# Redesigning a Minibinder Against a PDZ Domain-Containing Protein

The target is a PDZ domain-containing protein from Clupeocephala; the sequence shown may be one domain of it.

Target: MSPPLAMWEREAVVVELEKGESGLGFSILDYQVSHTDASKTVLVIRSLVPGGVADKDGRLLPGDRLMFVNETDLEGSSLDYAVHVLKSTGYGPVRIGVAKPLPVSRLLIVCVHSFAKFRL

Starting binder: QIFFSKDEYVFFVYLNEWVVLEGKKFMELAKLYNEGKITEKEFIELLIKEQVKDPDEVLKKYFPNEREV

Modelled complex:
């Protein structure tokens, strides 16, 4: 059972960005979904660089969960590894798979259970 | 729209901006919504209204390792 992952849609949305000299134009953070297992982290888009490639494309948004880039699976990966992979891509098209956040009505049940786990 | 919880705060994104509020306030509002006393729209509006004074400050404290790519 993976309640924290229920905060996003299960299916990936694939976005293709044209990477240039200024990079992909977004930042990521890691969020540890389990207090007891640091390997259970997710990577999340924190912000878009204003006017950058991701911002101009418009499909990647803050809160999206990063799942893969090109042929490389990033689920469960460290932030450092994911950054290395993303920065190692060449200029040109880069395929990015993200999971979109669930609507608020689905998230209420998940958030209530997560708070219950943390309050003890 | 996602809700992270870390320490005593809840973090989520609305209209491409991060919203941060204390977990106690979130739980109070979530209870009202679950009981049908406020609508989903009212719930979101109240979450935004009740957020901390400086959401970016709290975000930087709890997610200091943000990396730009």

Every structure and every effect on binding described here was computed by a structure prediction model; none was measured in a laboratory.

## Helix 2, helix 3 and the strand around Leu29

Round 1 paired I44A with F63L in the starting binder, the first parent. Ile44, in helix 2, had packed on the target's Val104, and Phe63, in the C-terminal loop, on its Leu29 and Tyr31. If tested, the pair was predicted to come out level with the parent, which was kept. Ala44 lost steady contact, and Leu63 only grazed Leu29, Asp30 and Tyr31. The binder's Glu66 lost its salt bridge to target Arg46, while its Asn65 gained a hydrogen bond to Asp30, which may have offset some of the loss.

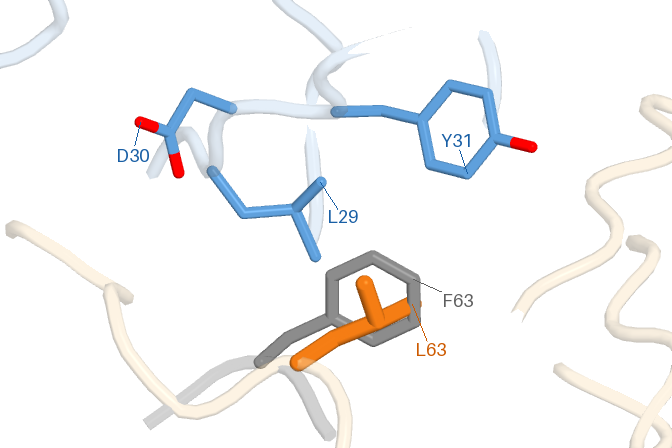
Close-up of F63L, with the target's Leu29, Asp30 and Tyr31 in blue, the old side chain in gray and the new one in orange. Dashes in these pictures mark polar contacts in a single prediction; only those that persist from model to model count as bonds in the text.

Round 2 tried L59F in helix 3, where Leu59 had packed on the target's Arg46. Following L59F, the complex was predicted to be more stable, and this binder became the new parent. Phe59 kept Arg46 and added Leu29. The likely reason is size: a larger aromatic side chain can cover both residues. The gain came even though the binder's Ile2, Phe3 and Phe4 each lost a contact elsewhere.

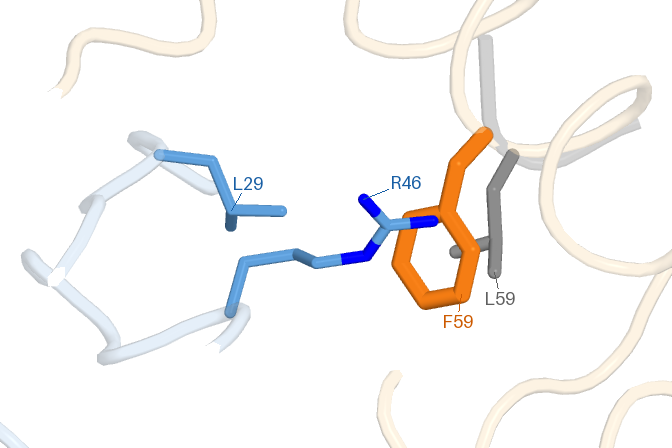
Close-up of L59F with the target's Leu29 and Arg46.

## The C-terminal tail and the loop at Asn16

Round 3 combined Q51S with E68K. Gln51 sat in a loop without steady target contact; Glu68, in the tail, packed on the target's Val49. The predicted verdict on the pair was unchanged binding, so the parent stayed. Ser51 still touched nothing, and Lys68 made only faint contact with Phe26, Ser27 and Lys87 of the target. Lysine near Lys87 offers no charge attraction, but small contacts shifted elsewhere too, and they do not explain the even result.

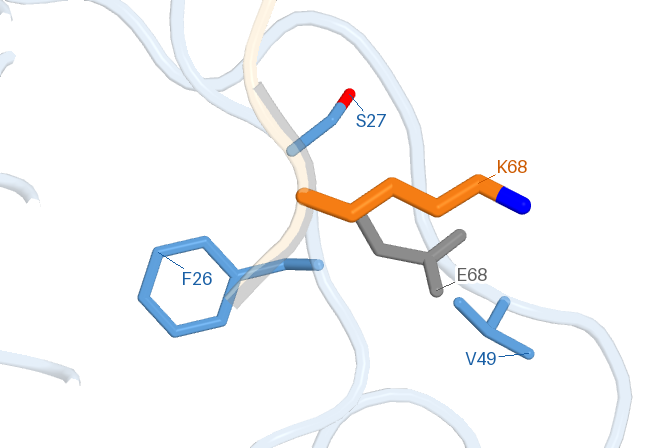
Close-up of E68K with the target's Phe26, Ser27 and Val49.

Round 4 tested N16G, in a loop where Asn16 had packed on the target's Leu61. If tested, N16G was expected to come out level with the parent, and it was not carried forward. Glycine has no side chain to reach with, and only a light touch on Pro62 remained. The Leu61 contact probably contributed little.

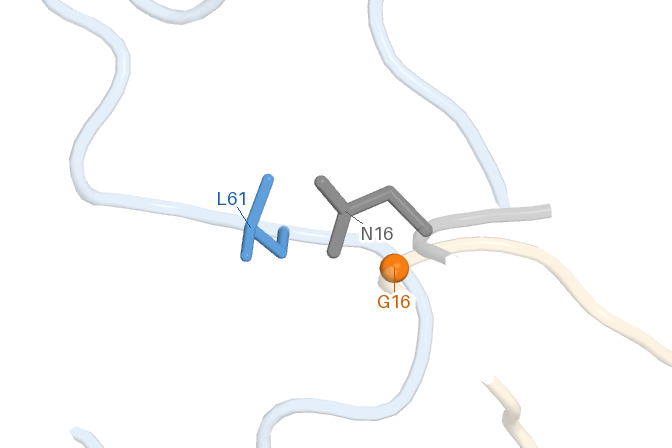
Close-up of N16G with the target's Leu61.

Round 5 joined E40Q, in helix 2, to V69I, at the binder's last residue. Glu40 had packed on the target's Ser105. Val69 had paired backbone to backbone with Leu24 and Phe26, and packed on Phe26, Val83, Leu86 and Lys87. Following the two mutations, the complex was predicted to be equally stable, and the parent stayed. Gln40 kept Ser105. Ile69 kept the backbone pairing and still packed on Phe26, Val83 and Leu86, adding Leu24 and Ile28 but losing Lys87. One apolar side chain had replaced another, which may be why little changed.

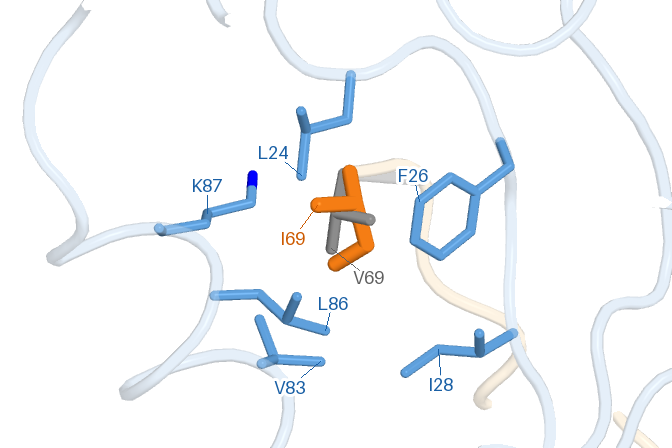
Close-up of V69I with the target's Leu24, Phe26, Ile28, Val83, Leu86 and Lys87.

Round 6 took E68K alone, again replacing the glutamate that packed on the target's Val49. The predicted verdict on E68K was unchanged binding, and the parent stayed. Lys68 again only brushed Phe26, Ser27 and Lys87. With Q51S absent, the result suggests that this edge position tolerates either charge.

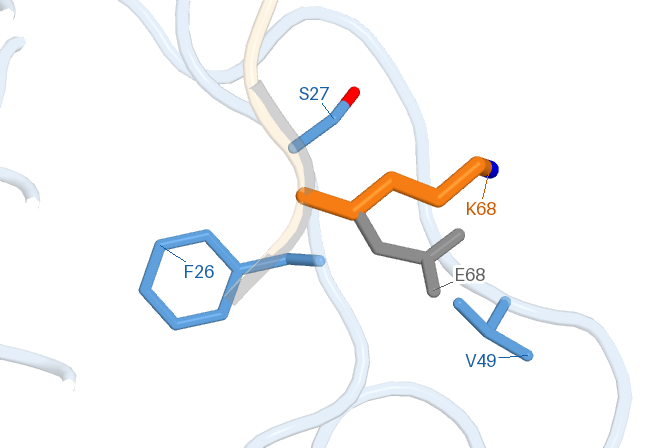
Close-up of E68K, made alone, with the target's Phe26, Ser27 and Val49.

Round 7 put N16F together with V69I. In the parent, Asn16 packed on the target's Leu61, and Val69 held the tail by backbone pairing and apolar packing. If tested, the pair was expected to come out far behind the parent, which was kept. The model could not settle on a reliable placement for the binder, so there were no new contacts to interpret. V69I had been level alongside E40Q, so suspicion falls on the bulky Phe16, but it was never tried alone.

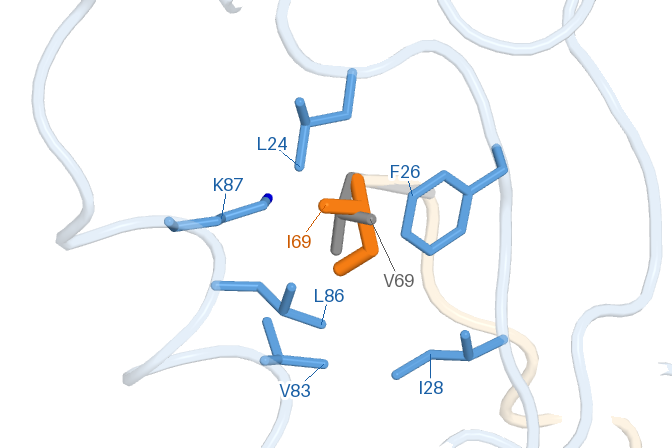
Close-up of V69I, made with N16F, with the target's Leu24, Phe26, Ile28, Val83, Leu86 and Lys87.

Round 8 tested E66R in the tail. Glu66 had hydrogen-bonded to the target's Ser27, packed on Ser27 and Arg46, and formed a salt bridge with Arg46. Following E66R, the complex was predicted to be less stable, and the parent stayed. Arg66 kept the hydrogen bond and the packing but not the salt bridge. The probable cause is charge: attraction to Arg46 had become repulsion.

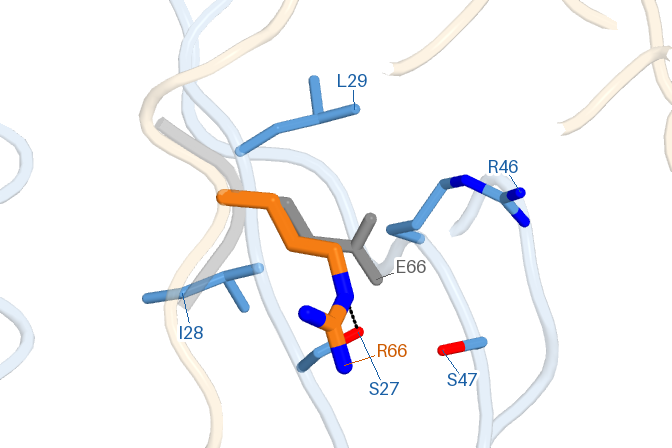
Close-up of E66R with the target's Ser27, Ile28, Leu29, Arg46 and Ser47.

## The N-terminal strand and its surroundings

Round 9 introduced Q1P at the binder's first residue, where Gln1 had packed on the target's Val104 and Leu107. The predicted verdict on Q1P was unchanged binding, so it was not carried forward. Pro1 packed on the same two residues, in keeping with the even result. Nearby, the binder's Ile2 gained Met7 and Pro101, Phe4 gained Trp8, and Trp18 lost Pro62.

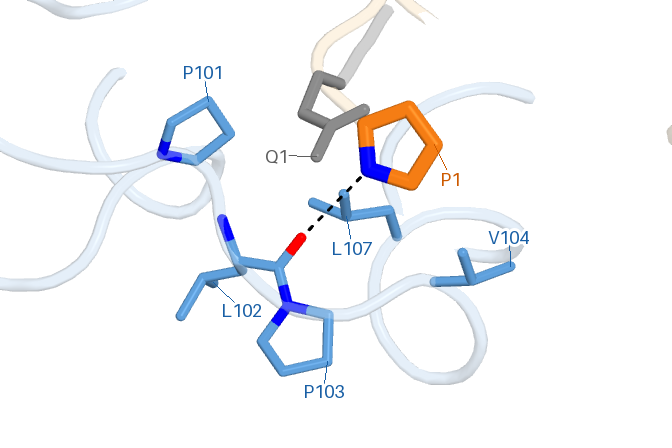
Close-up of Q1P with the target's Pro101, Leu102, Pro103, Val104 and Leu107.

Round 10 coupled I2L, in strand 1, with P55V, in helix 3. Ile2 had only skimmed the target's Met7 and Leu107, and Pro55 had lightly touched Arg46. If tested, the pair was predicted to come out ahead of the parent, and it became the new one. Leu2 packed on Met7 and Cys111, whereas Val55 had no steady contact. The binder's Gln1, Phe3 and Phe12 also gained Trp8, Tyr31 and Val104 respectively. Better apolar packing by Leu2 is a plausible reason, but the two mutations were not separated.

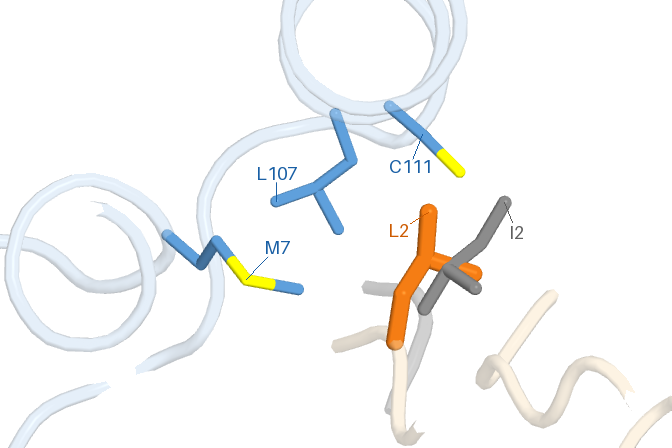
Close-up of I2L with the target's Met7, Leu107 and Cys111.

Round 11 tried L15K, in a loop where Leu15 had no steady target contact. Following L15K, the complex was predicted to be equally stable, and the parent stayed. Lys15 touched nothing either, and the only listed change was the loss of Gln1's contact with the target's Trp8. A side chain away from the interface would be expected to matter little.

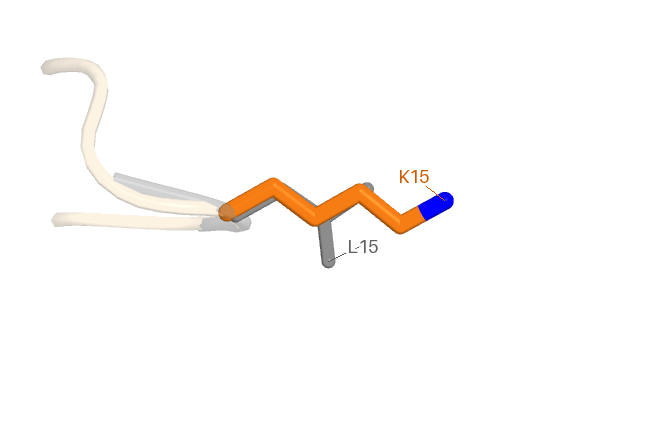
Close-up of L15K, where no target residue is close enough to be drawn.

Round 12 matched I44V, in helix 2, with N65M, in the tail. Ile44 now packed on the target's Leu108, and Asn65 lightly touched Leu79. The predicted verdict on the pair was reduced binding, and the parent stayed. Val44 only grazed Leu108, as its smaller size would suggest, and Met65 gained nothing on Leu79. Yet the deeper cut I44A had been level in its own pairing, so lost bulk at position 44 is not a full explanation. Contacts along strand 1 also rearranged.

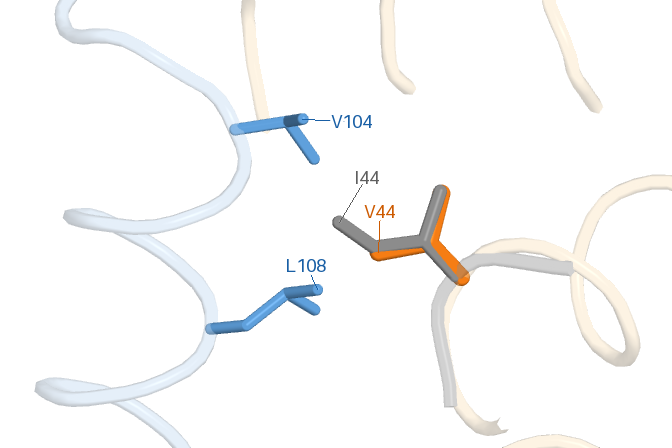
Close-up of I44V with the target's Val104 and Leu108.

Round 13 returned to the tail with E66Y. Glu66 had hydrogen-bonded to the target's Ser27 and packed on Ser27 and Arg46. If tested, E66Y was expected to come out behind the parent, which was kept. Tyr66 added packing on Leu29 but lost the hydrogen bond. Like Arg66 before it, it also removed the negative charge beside Arg46, a likely common cause.

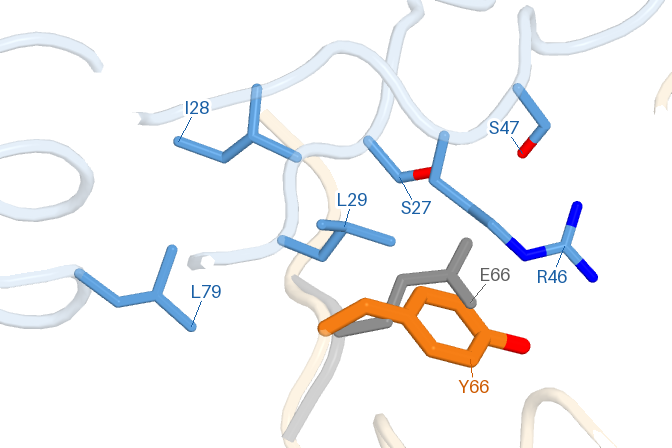
Close-up of E66Y with the target's Ser27, Ile28, Leu29, Arg46, Ser47 and Leu79.

Round 14 combined Q1I with N34Q, in helix 1. Gln1 had packed on the target's Trp8, and Asn34 on Val112. Following the pair, the complex was predicted to be equally stable, and the parent stayed. Ile1 packed on Trp8, Gly63 and Pro101, and Gln34 kept Val112. The binder's Ile44 lost Leu108, which may have offset the added apolar contact.

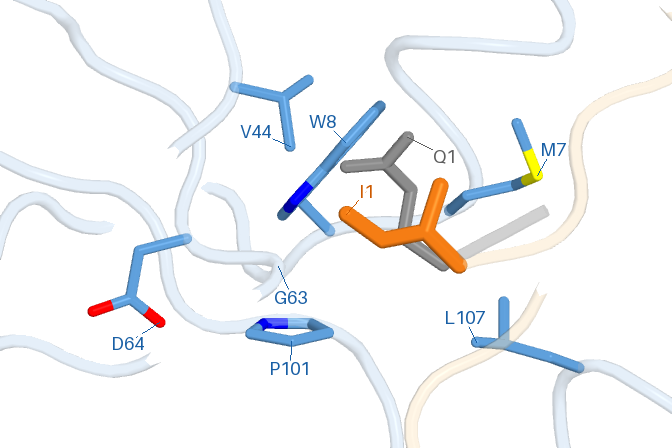
Close-up of Q1I with the target's Met7, Trp8, Val44, Gly63, Asp64, Pro101 and Leu107.

Round 15 tested F3T in strand 1, where Phe3 had packed on the target's Leu29 and Tyr31. The predicted verdict on F3T was reduced binding, and the parent stayed. The binder shifted on the target, and Thr3 had no steady contact. A small, partly polar side chain probably could not replace the aromatic packing. Gln1, Leu2 and Leu47 of the binder each lost a contact as well.

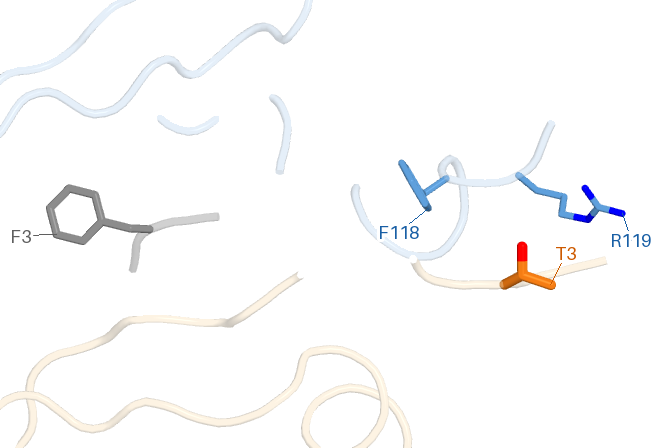
Close-up of F3T, with the old binder laid onto the new pose and the target's Phe118 and Arg119 drawn.

Round 16 brought back Q1P, now in the parent carrying L59F, I2L and P55V, where Gln1 packed on the target's Trp8. If tested, Q1P was predicted to come out ahead of the parent, and it was carried forward. Pro1 packed on Trp8, Gly63 and Pro101, while the binder's Leu2 gained Leu108 and Phe3 gained Trp8. Apolar packing fits the gain, but Ile1 had reached the same three residues in a level pair, so contacts alone do not explain proline's advantage.

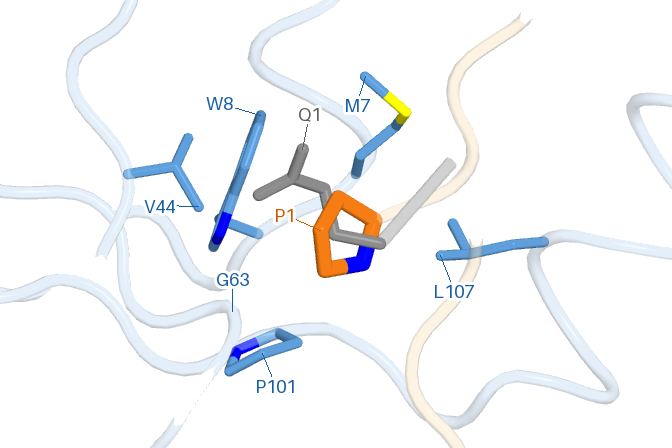
Close-up of Q1P in the later parent, with the target's Met7, Trp8, Val44, Gly63, Pro101 and Leu107.

## The assembled interface

The last binder carried forward was the overall best, with Q1P, I2L, P55V and L59F. It was predicted to bind far better than the starting design.

Final binder: PLFFSKDEYVFFVYLNEWVVLEGKKFMELAKLYNEGKITEKEFIELLIKEQVKDVDEVFKKYFPNEREV

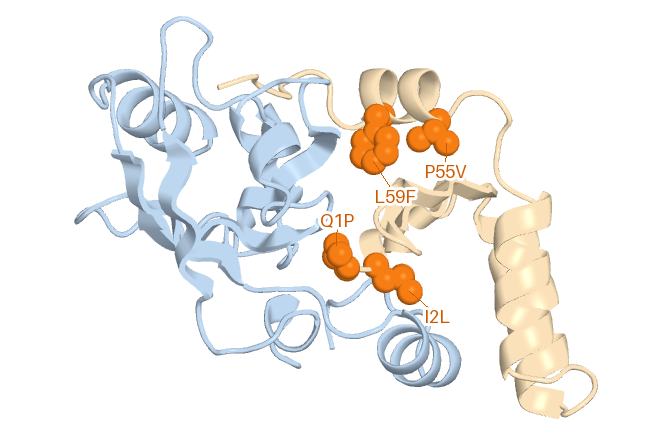
The whole final complex, with the target pale blue, the binder pale orange and the side chains that differ from the start shown as orange spheres.

## What this target wants from a binder

The predictions favor an apolar N-terminus. In the final model, Pro1, Leu2, Phe3 and Phe4 of the binder covered target residues including Trp8, Tyr31, Leu108 and Cys111. Position 3 favored an aromatic over threonine. Leucine at position 2 looked promising, though it was tested only with P55V, and proline at position 1 helped only in the later parent.

At position 59, a large aromatic that spans the target's Leu29 and Arg46 was favored over leucine. Position 66 favored glutamate: its negative charge suits Arg46, and both arginine and tyrosine were predicted to weaken binding. The binder's Asp56, never varied, also formed a salt bridge with Arg46.

At the tail's end, backbone pairing with Leu24 and Phe26 went with an apolar side chain, and valine and isoleucine looked interchangeable in the one pair that gave a clear model. Position 68 tolerated either charge. Position 16 tolerated glycine, but phenylalanine there is best avoided until it is tested alone. Position 44 remains unsettled, since both of its mutations came with partners.